The binder covered a surface of the target, a putative URI-domain endonuclease from Burkholderiaceae, where a helix near the C-terminus lay beside strands bearing both charged and nonpolar side chains. All structures and binding effects here were model predictions, and experiments might show something different.

Target sequence: MPADGEAPWFLYLLECEGNTIYTGITTDVERRFAQHLAGTGAKYTRSRKPIRILGWQRFDNRSEASKAEAAAKRLTSAQKRSFCVQLATEMQDASAADLA

Starting nanobody (VHH): EVQLVESGGGLVQAGGSLRLFCAASGFTGGIDSAAWLRQAPGKRREWVAYIDRGGETNYADSVRDRFTISRDNAKNTVSLQMNSLKPEDTAIYFCAAIPSDGSYYVRYGYGLYHWGQGTQVTVSS

Predicted complex (target, then binder):
């Protein structure tokens, strides 16, 4: 029986200057992105300015998000972009249902 | 209004070729990056080809070396050349693109990509 909290965690990928991609996890993607833009996010994004949120994926807890983060960090830049395209497809279907 | 319209789909025999086109309108700063995806009967929509702003490409293993994604920035179009077609390539093909001069904010997951309505490709054996 689960006793864990149900607060979601998110894997997220940011497109950064130099056609590079930052990968992280958070409980709030928009707030974390704002921290990166303000230079209070991560060392990587202080030296490579973030441009936009490329994609994100919801997980039930931090442990699952961390596993996904590790897997995502092993991807090449091209693979991260195609992965985010696939995520966007799934989110498009879910978001349309929510707006209805 | 931002809009993507696919064309070039149709019926083709196995071993044949087709070229799909995706025309973008309302992309004021042009196309940043684009992709083709497909949805076969009874399957989830899956990406098949991607092209970034610098022209670097990536392909799903099932289509590598048979499909070629390309872009024409002057015409705001993206195309997919499909060679050596197989019956398993039968699907609705969708174009997706990110505009260079803007994006929707990531609220409820909107705004990353704009989507076309799809074009049917049918490969007969």
């Amino acid at each position: 029986m689960p006793a864990d909290g149900e607060a979601p965690w998110f894997l997220y990928l940011l497109e950064c200057e130099g056609n590079t991609i930052y990968t992280g996890i958070t409980t709030d993607v928009e707030r974390r992105f704002a921290q990166h833009l303000a230079g209070t996010g991560a060392k990587y994004t202080r030296s490579r300015k973030p441009i936009r949120i490329l994609g994100w994926q919801r997980f039930d807890n931090r442990s699952e998000a961390s596993k996904a983060e590790a897997a995502a960090k092993r991807l090449t830049s091209a693979q991260k972009r195609s992965f985010c395209v696939q995520l966007a497809t799934e989110m498009q279907d879910a978001s349309a249902a929510d707006l209805a | 209004e931002v809009q993507l319209v696919e064309s070039g789909g149709g019926l083709v025999q196995a071993g044949g070729s087709l070229r799909l086109f995706c025309a973008a309108s309302g992309f004021t700063g042009g196309i940043d990056s684009a992709a083709w995806l497909r949805q076969a009967p009874g399957k989830r929509r899956e990406w098949v080809a991607y092209i970034d702003r610098g022209g670097e490409t990536n392909y799903a293993d099932s289509v590598r070396d048979r499909f070629t994604i390309s872009r024409d920035n002057a015409k705001n179009t993206v195309s997919l050349q499909m060679n050596s077609l197989k019956p398993e390539d039968t699907a609705i093909y969708f174009c997706a693109a990110i505009p260079s001069d803007g994006s929707y904010y990531v609220r409820y997951g909107y705004g990353l990509y704009h989507w076309g309505q799809g074009t049917q490709v049918t490969v007969s054996s």

Residues are numbered sequentially along each chain, without an antibody scheme. At the start, the binder met the target helix, from Ala78 to Asp93, with framework residues Leu37, Arg45, Trp47 and Trp115, joined by Ala35 of CDR1, Tyr50 and Asn58 of CDR2, and Tyr113 of CDR3. On the strands, target Glu15 formed a salt bridge with binder Arg53 but also lay near the like charge of binder Asp32.

## Step 1: Pro99 to Leu

Once the binder carried Pro99 to Leu in CDR3, its predicted affinity rose. Proline had only grazed target Arg52, and leucine held no steady contact. Elsewhere, binder Tyr108 settled against target Glu30 and Ile53, while binder Val106 left target Ile53 and Trp56, and binder Leu37 left target Val85. Removing proline's backbone constraint may have let the loop rearrange. Leu99 entered the working design.

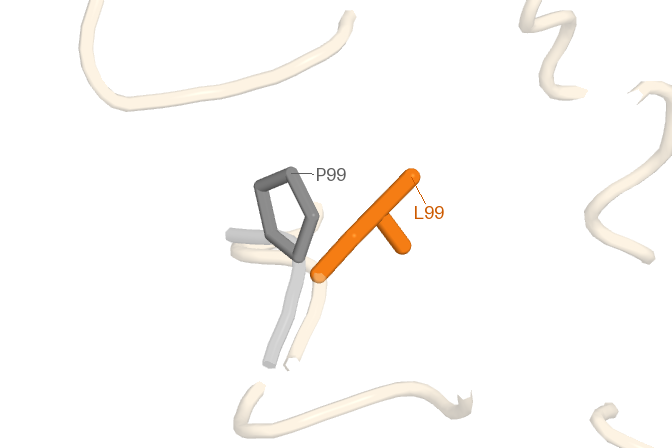
Pro99 to Leu, with the old side chain gray and the new one orange; target residues, blue in close-ups, are too distant to appear. Dashes in these pictures mark polar contacts in a single prediction; a bond that most other predictions lack is treated as absent in the text.

## Step 2: Gly54 to Pro, Tyr108 to Pro

With Gly54 to Pro in CDR2 and Tyr108 to Pro in CDR3 in place, modelled binding was stronger than for the working design. Pro54 rested on target Asn19, where glycine had made no lasting contact. Pro108 kept tyrosine's packing against target Ile53 and Trp56 but lost Glu30. The prolines may have stiffened their loops, though neither was tested alone. Both were carried forward.

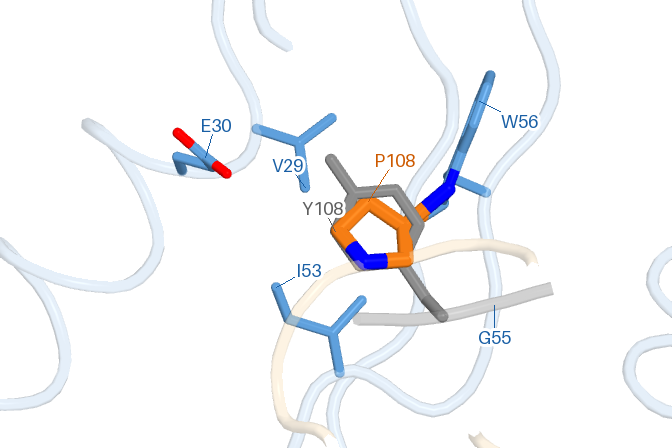
Tyr108 to Pro beside target Glu30, Ile53 and Trp56.

## Step 3: Asp52 to Phe, Arg107 to Lys

When it came to Asp52 to Phe in CDR2 and Arg107 to Lys in CDR3, predicted binding stayed about where it was. Asp52 had hydrogen-bonded to target Asn19 and formed a salt bridge with Arg81. Phenylalanine lay against both, perhaps replacing polar attraction with packing. Lys107 only brushed target Glu30. Neither mutation was kept.

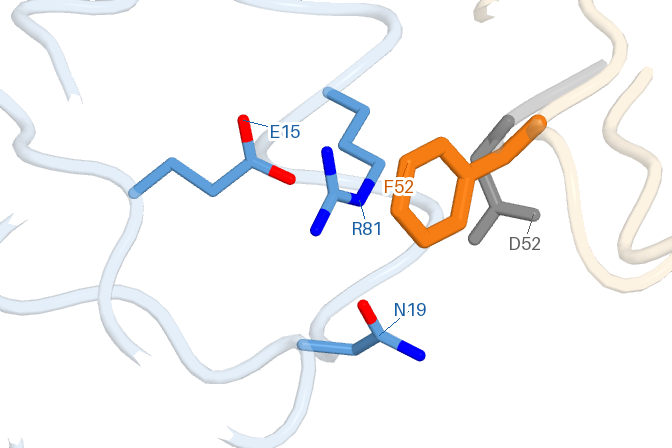
Asp52 to Phe with target Glu15, Asn19 and Arg81.

## Step 4: Gly109 to Gln

The computed effect of Gly109 to Gln in CDR3 was roughly neutral. Glycine had skimmed target Trp56 and Met91, and glutamine skimmed only Trp56, so the longer side chain apparently found little to hold. The working design was unchanged.

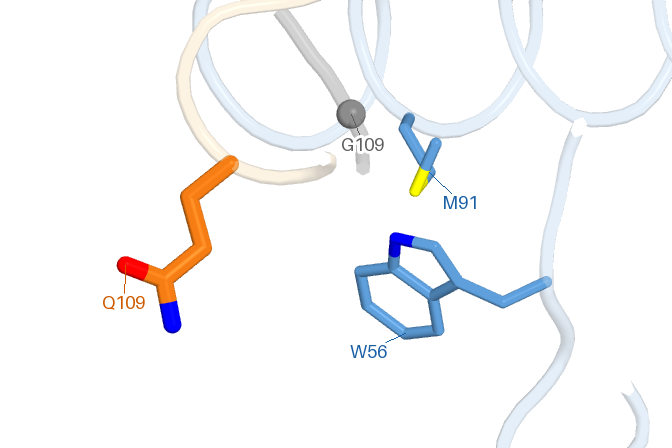
Gly109 to Gln near target Trp56 and Met91.

## Step 5: Ser103 to Asp

Swapping in Ser103 to Asp left a binder predicted to bind much like the working design. Neither residue at this CDR3 position touched the target steadily, which probably explained why the added charge mattered little. The mutation was not adopted at this step.

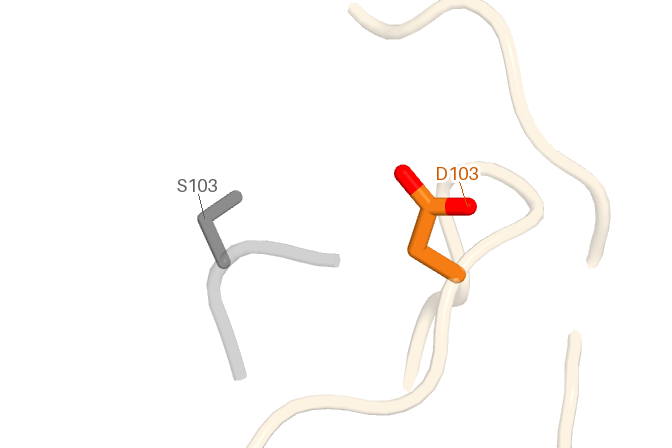
Ser103 to Asp, with the old binder laid onto the new pose and no target residue near enough to draw.

## Step 6: Asp52 to Ala, Val106 to Trp

When Asp52 to Ala and Val106 to Trp were introduced, predicted binding declined sharply. Alanine gave up the bonds to target Asn19 and Arg81. In CDR3, tryptophan spread over target Glu30, Ile53 and Trp56, where valine had only grazed Ile53, but binder Pro108 lost its hold on that isoleucine. Lost polar bonds, crowding or both could have been responsible. The pair was discarded.

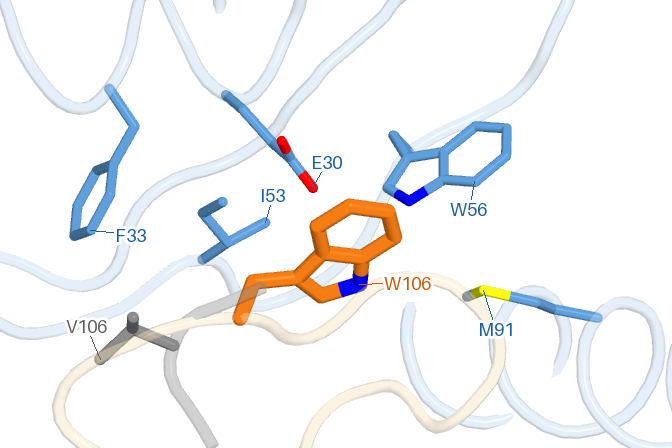
Val106 to Trp among target Glu30, Phe33, Ile53 and Trp56.

## Step 7: Pro108 to Asn

When the binder carried Pro108 to Asn, its expected affinity fell. Proline's packing against target Ile53 and Trp56 vanished, and binder Leu112 came off target Leu54. A small polar amide was probably a poor match for this nonpolar patch. Proline stayed.

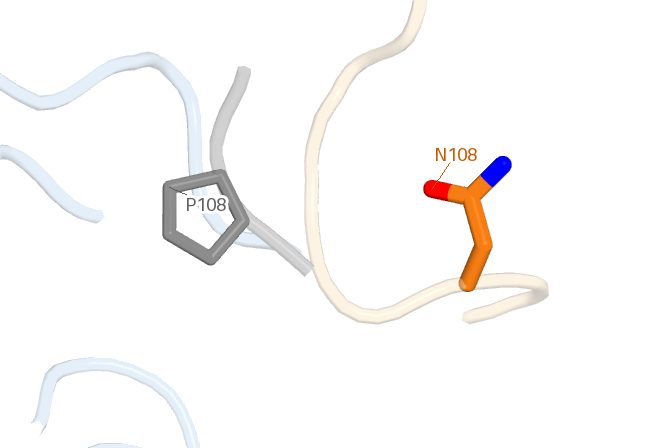
Pro108 to Asn, with the old binder laid onto the new pose and no target residue within drawing range.

## Step 8: Ala35 to Gly

With Ala35 to Gly in CDR1, predicted binding was far weaker. Alanine's methyl group had rested against target Val85. The variant had no reliable bound pose, so the cause was uncertain, but glycine may have left a gap or loosened the backbone. Alanine was retained.

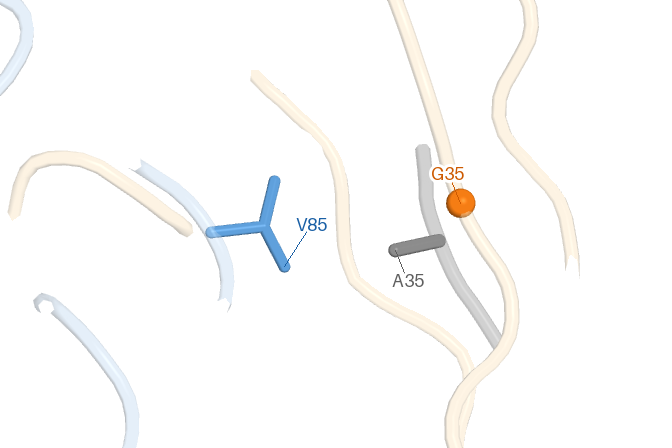
Ala35 to Gly opposite target Val85.

## Step 9: Positions 103, 106, 110 and 113

As for Ser103 to Asp, Val106 to Leu, Tyr110 to Asp and Tyr113 to Trp, all in CDR3, modelled binding got better. Asp103 made no steady contact, Leu106 brushed target Phe33, and Asp110 gave up tyrosine's packing against target Met91. Trp113 covered target Val85 and Ala88 as tyrosine had. Its larger ring was a plausible contributor, but this step could not separate the mutations. All four joined the working design.

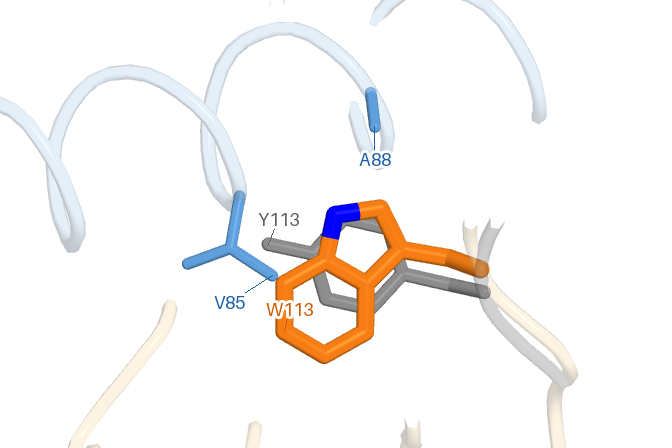
Tyr113 to Trp with target Val85 and Ala88.

## Step 10: Trp113 to Phe

The effect of Trp113 to Phe on predicted binding was detrimental. Both rings contacted target Val85 and Ala88, so the partners alone did not explain the loss. Tryptophan's broader face may have covered these small nonpolar side chains more completely. Trp113 stayed.

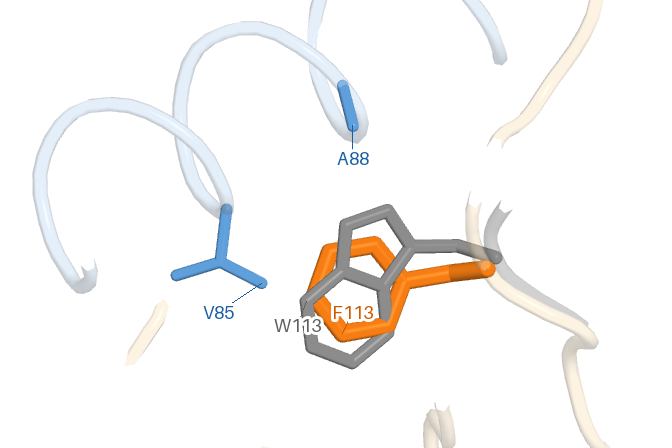
Trp113 to Phe with target Val85 and Ala88.

## Step 11: Asp32 to Tyr

Swapping in Asp32 to Tyr in CDR1 gave a much weaker predicted binder. In the working design, Asp32 by now formed a salt bridge with target Arg52. Tyrosine lay against target Glu15 and Arg52 but could not pair charges, and binder Leu112 lost target Leu54. Packing seemed a poor substitute for this salt bridge, and aspartate was kept.

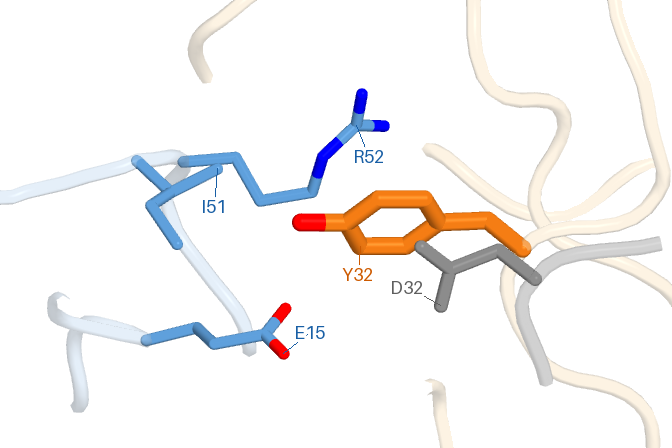
Asp32 to Tyr beside target Glu15, Ile51 and Arg52.

## Step 12: Positions 52, 58, 105 and 109

When Asp52 to His, Asn58 to Trp, Tyr105 to Ile and Gly109 to Tyr were introduced, computed binding declined steeply, and no dependable pose emerged. In CDR2, Asp52 had bonded to target Asn19 and Arg81, and Asn58 had rested on target Ala78. The two CDR3 residues had lacked steady contacts, making the CDR2 mutations likelier, though unproven, causes. The set was dropped.

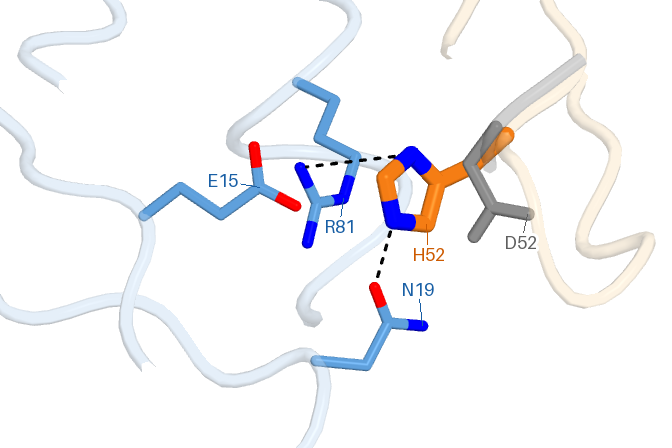
Asp52 to His with target Glu15, Asn19 and Arg81.

## Step 13: Positions 33, 50, 98 and 105

Once the binder carried Ser33 to His, Tyr50 to Phe, Ile98 to Val and Tyr105 to Asp, its predicted affinity fell heavily. Tyr50 had leaned on target Arg81 and Val85, while Ile98 had packed against target Arg52 and Ser33 had grazed it. The variant could not be placed with confidence, so the lost hydroxyl, altered bulk and new charge could not be weighed separately. None was kept.

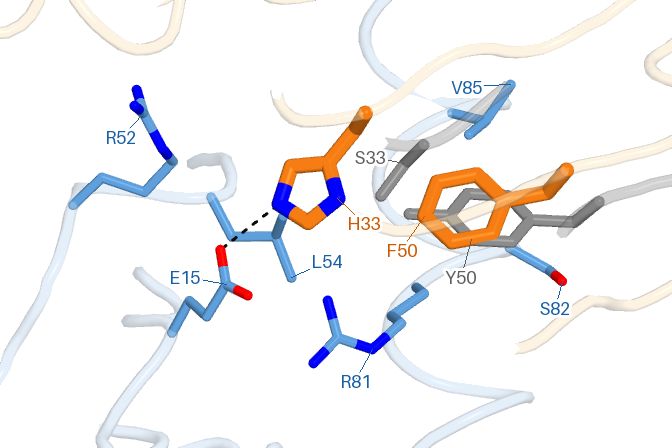
Tyr50 to Phe and Ser33 to His near target Arg52, Arg81 and Val85.

## Step 14: Positions 50, 58, 104 and 109

With Tyr50 to Phe, Asn58 to Gln, Tyr104 to Met and Gly109 to Asp in place, modelled binding was far weaker, without a trustworthy pose. Tyr50 and Asn58 had sat on the target helix, whereas Tyr104 had only skimmed target Pro50 and Ile51. Sharing Phe50 with the previous step cast suspicion on removing the hydroxyl, but did not isolate it. The working design stood.

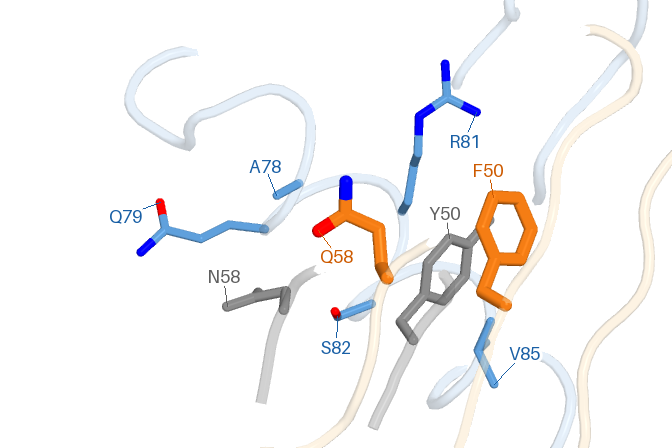
Tyr50 to Phe and Asn58 to Gln along target Ala78, Arg81 and Val85.

## Step 15: Pro108 to Met

When it came to Pro108 to Met, predicted binding stayed about level. Proline had contacted target Glu30 and Ile53. Methionine kept both, reached target Val29 and Trp56, and added a backbone hydrogen bond to Glu30. The cost of ordering a flexible side chain may have offset those gains. Proline remained.

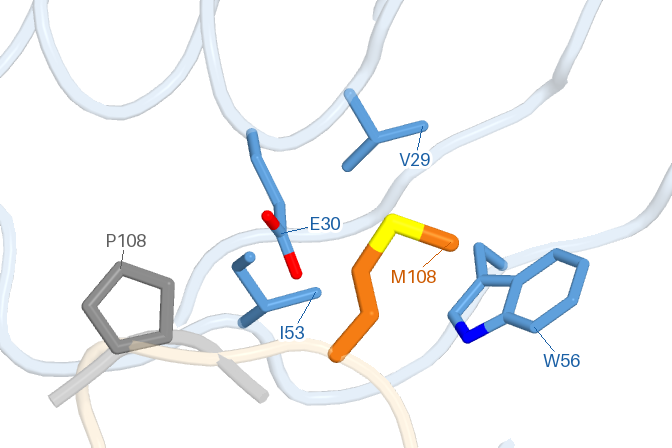
Pro108 to Met with target Val29, Glu30, Ile53 and Trp56, the old binder laid onto the new pose.

## Step 16: Asp32 to Ala, Asn58 to Asp

The predicted effect of Asp32 to Ala with Asn58 to Asp was strongly detrimental, and the pose became uncertain. Alanine removed the charge that had paired with target Arg52, while aspartate put a charge where Asn58 had touched target Ala78. The first change echoed step 11, but either could have done the damage. Both were rejected.

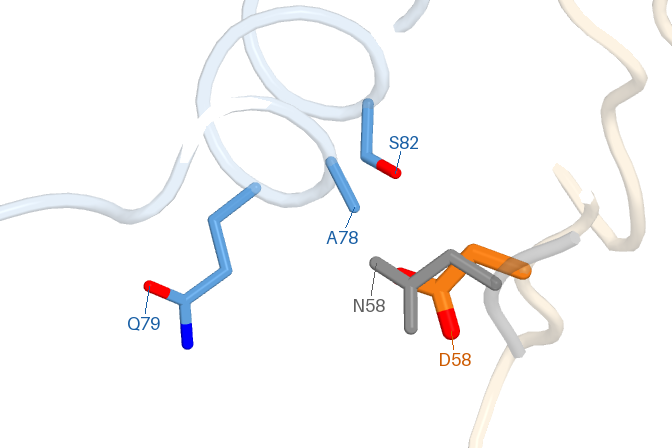
Asn58 to Asp beside target Ala78, Gln79 and Ser82.

## Step 17: Positions 32, 52, 104 and 112

Swapping in Asp32 to Thr, Asp52 to Leu, Tyr104 to Ile and Leu112 to Phe produced a binder expected to be far weaker, with no reliable pose. The mutations removed the acidic partners of target Arg52 and Arg81 and enlarged the residue resting on target Leu54. Losing both salt bridges was a reasonable explanation, though not an isolated one. Nothing was carried forward.

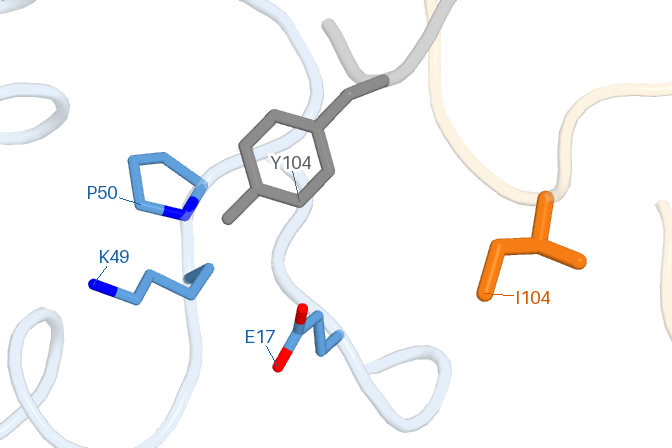
Tyr104 to Ile near target Glu17, Lys49 and Pro50, the variant laid onto the earlier design's pose.

## Step 18: Pro108 to Arg

When Pro108 to Arg was introduced, computed binding declined sharply. The pose shifted, and arginine hydrogen-bonded to target Gln92 instead of packing against Glu30 and Ile53. Binder Tyr105 met target Arg52, while binder Leu112 left target Leu54. Despite the nearby glutamate, proline's site apparently did not suit a long, charged side chain. The mutation was discarded.

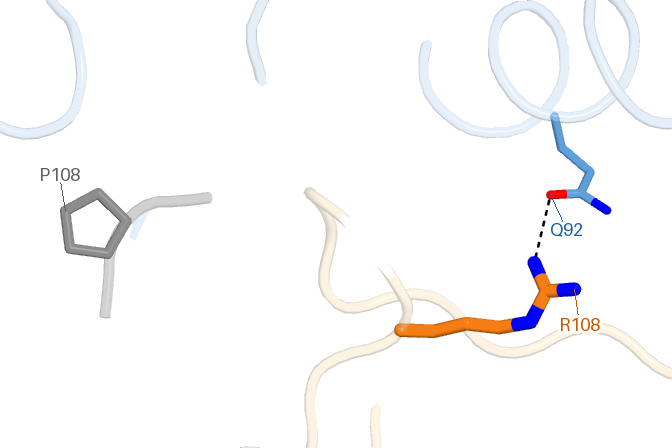
Pro108 to Arg with target Gln92, the old binder laid onto the new pose.

## Step 19: Arg53 to Ser

When the binder carried Arg53 to Ser in CDR2, its predicted affinity fell. Arginine had formed a salt bridge with target Glu15 while lying near the positive charge of target Arg52, and serine engaged neither. The attraction seemed to have outweighed the repulsion. Arg53 was retained.

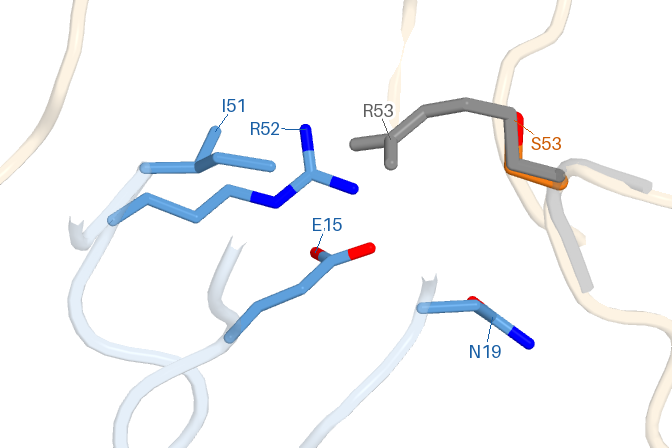
Arg53 to Ser near target Glu15, Asn19, Ile51 and Arg52.

## The resulting design and what the target favored

The best design came from step 9 and was predicted to bind far better than the start, with moderate confidence in its interface. It carried Gly54 to Pro, Pro99 to Leu, Ser103 to Asp, Val106 to Leu, Tyr108 to Pro, Tyr110 to Asp and Tyr113 to Trp.

Final sequence: EVQLVESGGGLVQAGGSLRLFCAASGFTGGIDSAAWLRQAPGKRREWVAYIDRPGETNYADSVRDRFTISRDNAKNTVSLQMNSLKPEDTAIYFCAAILSDGDYYLRPGDGLWHWGQGTQVTVSS

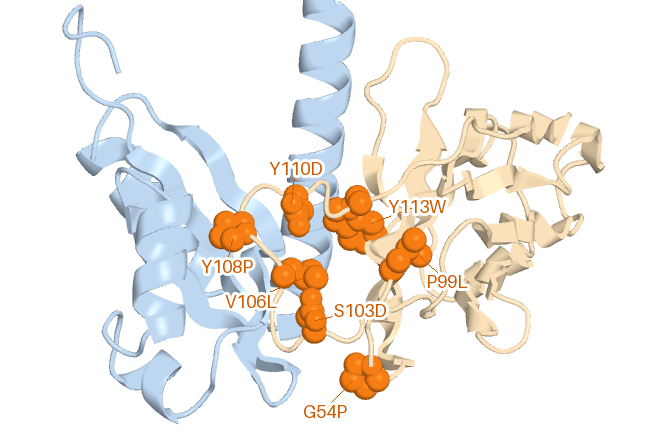
The whole final complex, with the target pale blue, the binder pale orange and side chains that differ from the start as orange spheres.

On the target helix, the predictions favored nonpolar cover around Val85 and Ala88, with tryptophan over phenylalanine at binder position 113 and alanine over glycine at 35. Binder Leu37, Arg44, Arg45, Trp47 and Trp115 also lined this helix but were never varied. Binder Tyr50 and Asn58 looked prudent to keep, although they were changed only in combinations.

Charge pairing was favored between binder Asp32 and target Arg52, and between binder Arg53 and target Glu15. Binder Asp52 suited target Asn19 and Arg81, though phenylalanine was tolerated in one paired mutation. In CDR3, the predictions preferred leucine to proline at 99, and a nonpolar residue, proline or methionine, at 108 against target Ile53. They argued against asparagine or arginine at 108, against removing the charges at 32 and 53, and against assuming that added contacts meant a better design.